# Side-Chain Replacements in a Minibinder for a DUF4232 Protein

The target was a DUF4232 domain-containing protein from Streptomycetaceae.

Target sequence: MTLGRGDPGAGSIYYPLDFTNTTTHACTLDGFPGVSLLRGDGSVIGKPAGRQGAKAAAVRIAPGQTVEADLHTLNQGIKGDSCWRKPTLIMVYPPGSTESMTLATSNPVVCGDTFDVGPVH

Starting binder sequence: QYKFTLIKIKRNKELDFFLFTFRDKNGKEVTQLVNRGSVTFIDAEEFSESELEELRKQGREEYDELIKALQ

All structures and binding effects described here were predicted by computation, not measured.

## Round 1

Changing binder Phe17 to Gln and Ser38 to Glu greatly reduced predicted binding. Phe17, on strand 2, had packed against target Leu38, Gly42 and Met91, while Ser38, on strand 4, only grazed the target. Polar glutamine probably suited this hydrophobic patch poorly, although the variant could not be placed reliably.

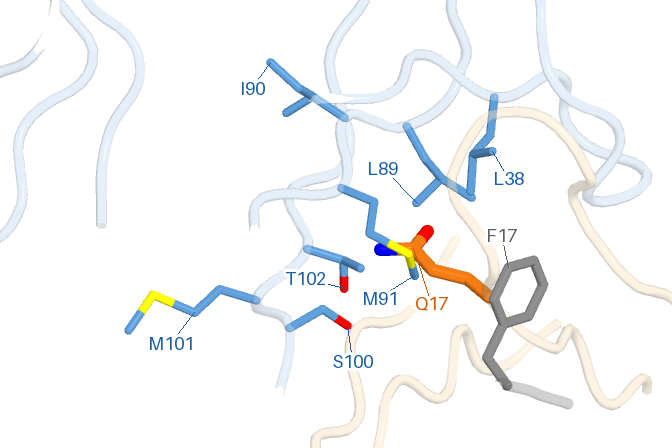
Phe17 to Gln, overlaid on the parent pose near target Leu38 and Met91 (old side chain gray, new orange, target residues blue). Only one of the repeated predictions is pictured each time, with dashes for its possible hydrogen bonds; the text goes by what most predictions agree on, which may be fewer bonds.

## Round 2

Replacing binder Arg36 with Lys and Ala69 with Leu was predicted to be about neutral, and the parent sequence was kept. At loop position 36, lysine preserved the positive charge, packing and salt bridge with target Glu99. Helix position 69 made no steady target contact before or after.

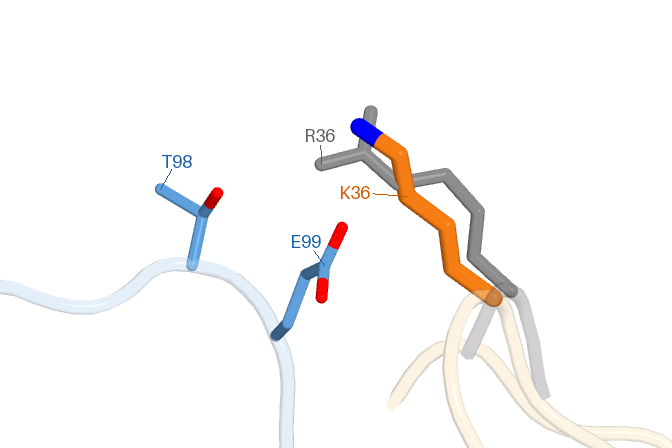
Arg36 to Lys, beside target Thr98 and Glu99.

## Round 3

Binder Leu15 to Glu, with Arg36 to Lys, gave a poorer predicted binder with an uncertain pose. Leu15, in a loop, had packed on target Met91 and hydrogen-bonded through its backbone to target Tyr93. Since Lys36 had been tolerated, a negative charge beside the nonpolar methionine was the likelier cause.

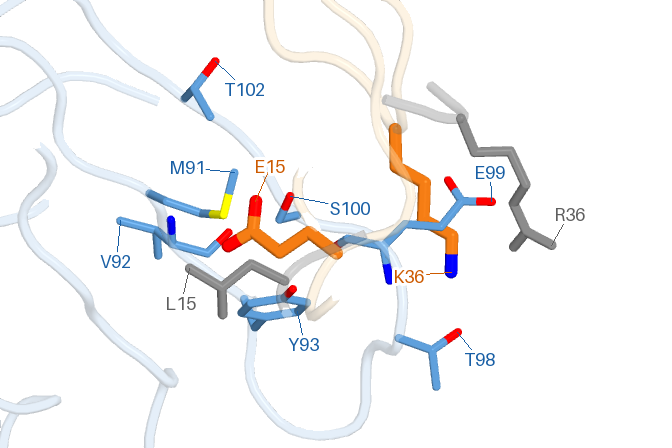
Leu15 to Glu and Arg36 to Lys, overlaid on the parent pose near target Met91, Tyr93 and Glu99.

## Round 4

Three binder replacements, Phe17 to Met, Asn35 to His and Thr40 to Leu, were together expected to hurt binding. Asn35, in a loop, had hydrogen-bonded to target Ser100. Thr40, on strand 4, had packed against target Leu89 and residues 102 to 104, hydrogen-bonding to Thr102 and its backbone. Leucine lacks threonine's hydroxyl, but no dependable pose emerged to apportion the loss.

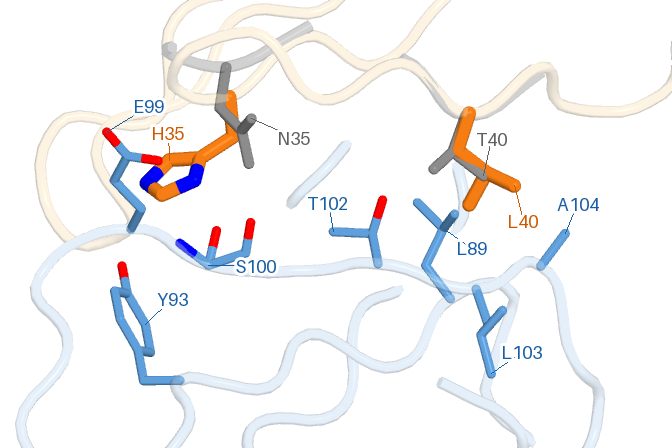
Thr40 to Leu and Asn35 to His, overlaid on the parent pose near target Leu89, Ser100 and Thr102.

## Round 5

Predicted binding fell sharply with binder Phe17 to His, Thr40 to His and Ile42 to Tyr. Ile42, in a loop, had rested against target Thr88 and Leu89. Three packing positions received rings with polar groups, which may have fitted poorly, though the new contacts could not be established.

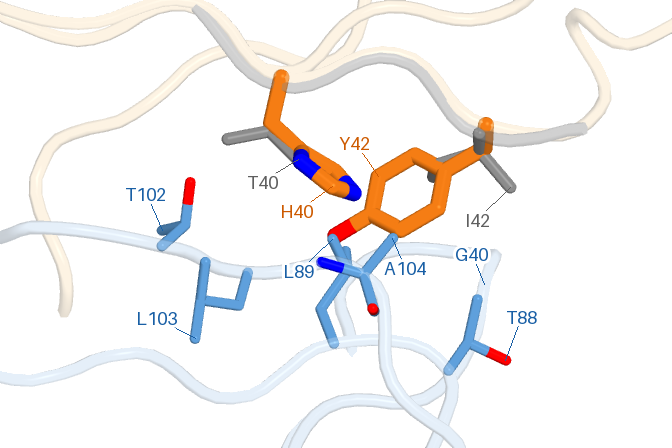
Thr40 to His and Ile42 to Tyr, overlaid on the parent pose near target Thr88, Leu89 and Thr102.

## Round 6

Binder Leu15 to His, Asp16 to Arg and Phe41 to Pro greatly improved predicted binding, and this variant became the parent sequence. On strand 2, Asp16 had lacked a steady partner, whereas Arg16 formed a salt bridge with target Glu99. His15 packed on target Val44 and Met91 but lost the bond to Tyr93. Position 41 still only brushed target Ala104.

Elsewhere, binder Ser38 gained hydrogen bonds to target Thr102, and binder Leu33 traded target Met91 for Leu89. Binder Asn12 lost its bond to target Gly42, and Phe17 its packing on target Leu38. The charge reversal plausibly helped, but no replacement was tested alone.

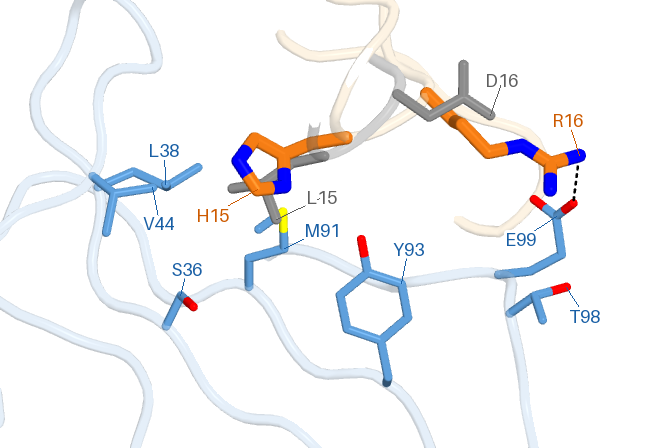
Leu15 to His and Asp16 to Arg, near target Val44, Met91 and Glu99.

## Round 7

Binder Arg16 to Lys, Leu19 to Met and Thr40 to Arg were predicted to be strongly deleterious, leaving the pose unresolved. Lysine retained the charge that paired with target Glu99, and Leu19, on strand 2, had only skimmed target Asp41 and Gly42. Suspicion therefore fell mainly on the long, charged arginine in Thr40's packed site.

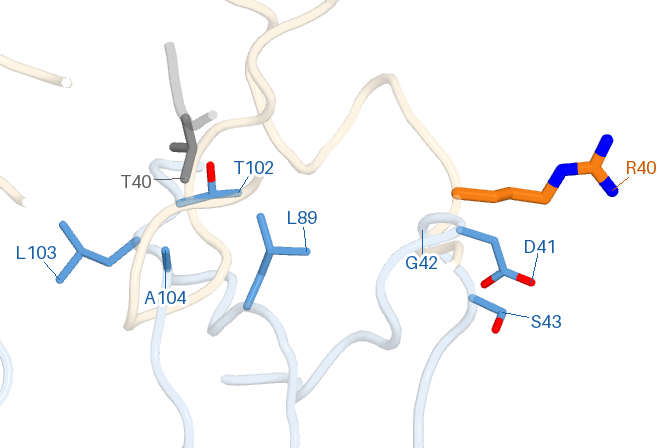
Thr40 to Arg, overlaid on the parent pose near target Leu89 and Thr102.

## Round 8

With binder Arg16 to Lys and Ser38 to Pro, predicted binding was much reduced. Proline has neither a hydroxyl nor a backbone NH, so it probably could not reproduce serine's hydrogen bonds to target Thr102. The shorter Lys16 might also have reached target Glu99 less well. No trustworthy pose settled the question.

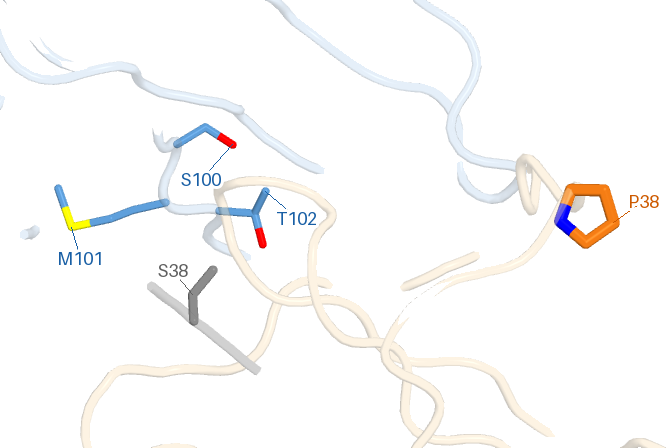
Ser38 to Pro, overlaid on the parent pose beside target Ser100, Met101 and Thr102.

## Round 9

Changing binder Phe22 to Tyr, Arg36 to Lys and Ser38 to Thr yielded a far poorer predicted binder that could not be positioned with confidence. The old contacts did not explain this: Phe22, on strand 2, had no steady target partner, Lys36 had been tolerated earlier, and threonine retained a hydroxyl for target Thr102.

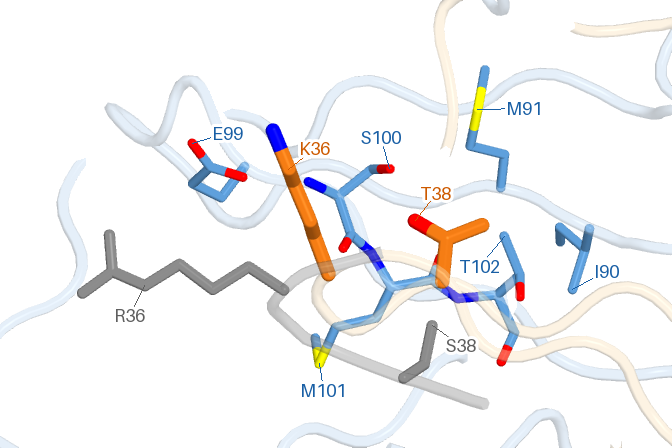
Ser38 to Thr and Arg36 to Lys, overlaid on the parent pose near target Glu99 and Thr102.

## Round 10

Binder Leu19 to Val and Thr40 to Tyr were expected to hurt binding badly. The modelled arrangement was unreliable, but Leu19 had been peripheral, making position 40 the likelier cause. Tyrosine carries its hydroxyl at the end of a large ring, probably too far out to mimic threonine against target Thr102.

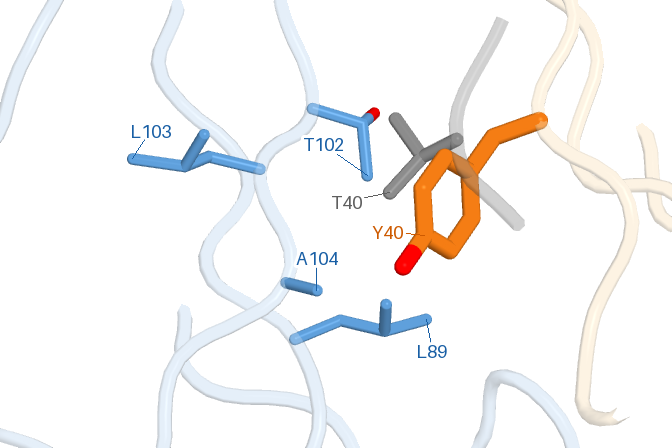
Thr40 to Tyr, near target Leu89, Thr102, Leu103 and Ala104.

## Round 11

The binder pair Arg16 to Tyr and Thr40 to Met reduced predicted binding substantially and left its placement in doubt. Tyrosine could not form the salt bridge with target Glu99, and methionine offered no hydroxyl to target Thr102. Either loss might have sufficed.

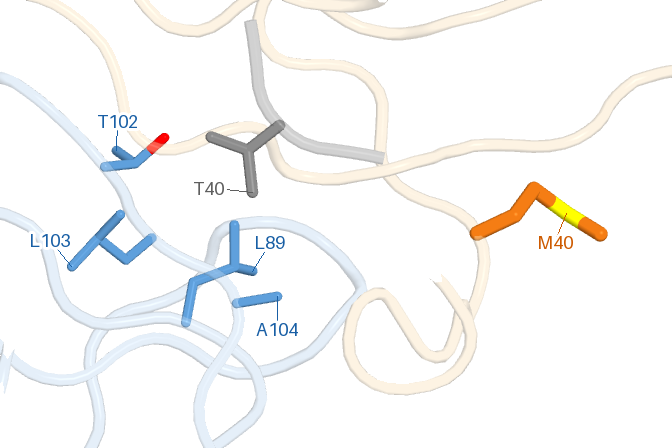
Thr40 to Met, overlaid on the parent pose near target Leu89 and Thr102.

## Round 12

A much poorer predicted binder came from Arg16 to Leu, Asn35 to Ser and Ser38 to Pro. These binder positions had made polar contacts with target Glu99, Ser100 and Thr102, respectively. Removing the charge, shortening one side chain and inserting proline probably disrupted this network, although no firm pose was found.

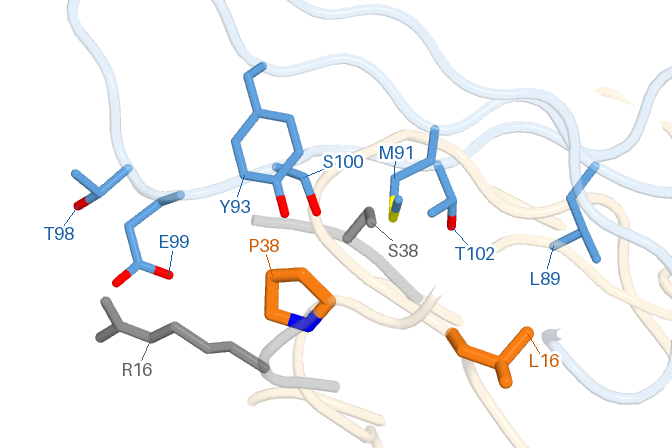
Ser38 to Pro and Arg16 to Leu, overlaid on the parent pose near target Glu99 and Thr102.

## Round 13

Binder Arg16 to Tyr with Thr40 to Ala was predicted to be highly deleterious, and the pose was indeterminate. Alanine could hardly crowd the target, but would give up threonine's hydroxyl and some packing. The accompanying loss of the charge facing target Glu99 prevented a separate verdict on it.

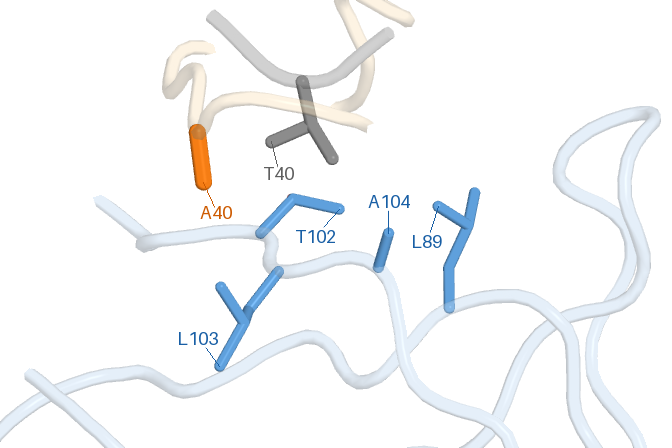
Thr40 to Ala, near target Leu89, Thr102, Leu103 and Ala104.

## Round 14

Replacing binder Gly37 with Met and Ser38 with Thr improved predicted binding, giving a new parent sequence. Gly37, in a loop, had scarcely reached the target, whereas methionine packed on target Glu99, Ser100 and Met101. Thr38 kept the hydrogen bonds to target Thr102 and added packing on Met101, while binder Arg16 gained a bond to the target Thr98 backbone. Extra packing probably helped, and Thr38 alone now seemed an unlikely explanation for round 9.

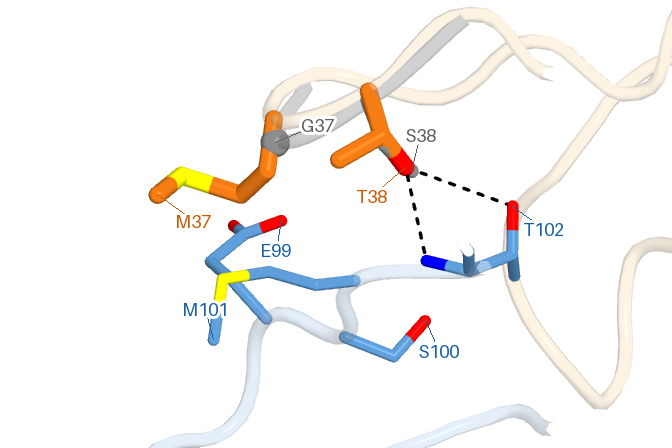
Ser38 to Thr and Gly37 to Met, beside target Glu99, Ser100, Met101 and Thr102.

## Round 15

Predicted binding was greatly reduced by binder Phe17 to Tyr and Arg36 to Glu. Tyr17 hydrogen-bonded to the target Gly42 backbone but lost phenylalanine's packing on target Leu38, Gly42 and Met91. Glu36 still touched target Glu99, but like charges replaced the salt bridge. The binder shifted, its Arg16 losing the bridge to Glu99 and its Leu19 parting from target Asp41. Repulsion and lost packing probably both contributed.

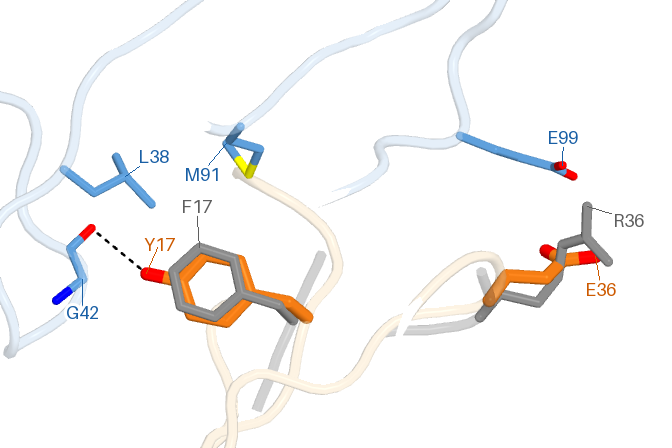
Phe17 to Tyr and Arg36 to Glu, near target Leu38, Gly42, Met91 and Glu99.

## Round 16

Binder Asn35 to Gln, Arg36 to His and Thr38 to Lys together made a far poorer predicted binder, without a convincing pose. Glutamine may have been too long for target Ser100, mostly uncharged histidine was a doubtful partner for target Glu99, and lysine lacked the hydroxyl for target Thr102.

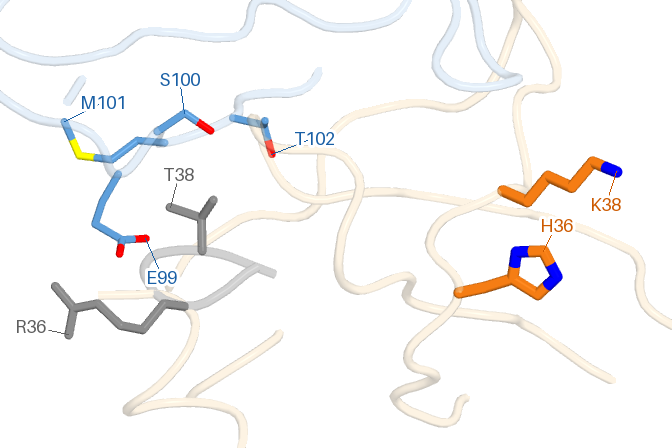
Thr38 to Lys and Arg36 to His, overlaid on the parent pose near target Glu99 and Thr102.

## What the predictions favored

The round 14 design was the best overall, carrying His15, Arg16, Met37, Thr38 and Pro41. It had a confidently modelled interface and was a far better predicted binder than the starting design.

Final binder sequence: QYKFTLIKIKRNKEHRFFLFTFRDKNGKEVTQLVNRMTVTPIDAEEFSESELEELRKQGREEYDELIKALQ

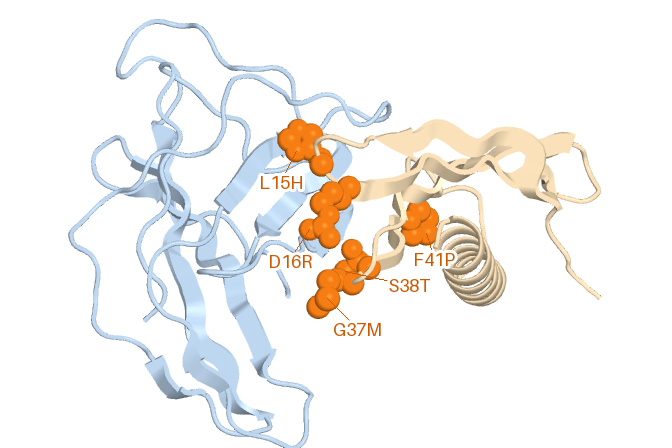
The final complex, with the target pale blue, the binder pale orange and side chains differing from the start as orange spheres.

The predictions favored positive charge around target Glu99, supplied by binder Arg16 and Arg36. They also favored short polar side chains along the adjoining target segment: binder Asn35 for Ser100, and Thr38 and Thr40 for Thr102. Packing completed the interface, with binder Phe17 on target Leu38 and Met91, His15 on Met91, Met37 on Met101, and Leu33 and Ile42 on Leu89.

The predictions argued against acidic residues at binder positions 15 and 36, proline or long charged side chains at 38, and replacing Phe17 or Thr40. Because replacements always came in groups, these preferences for individual positions remained inferences.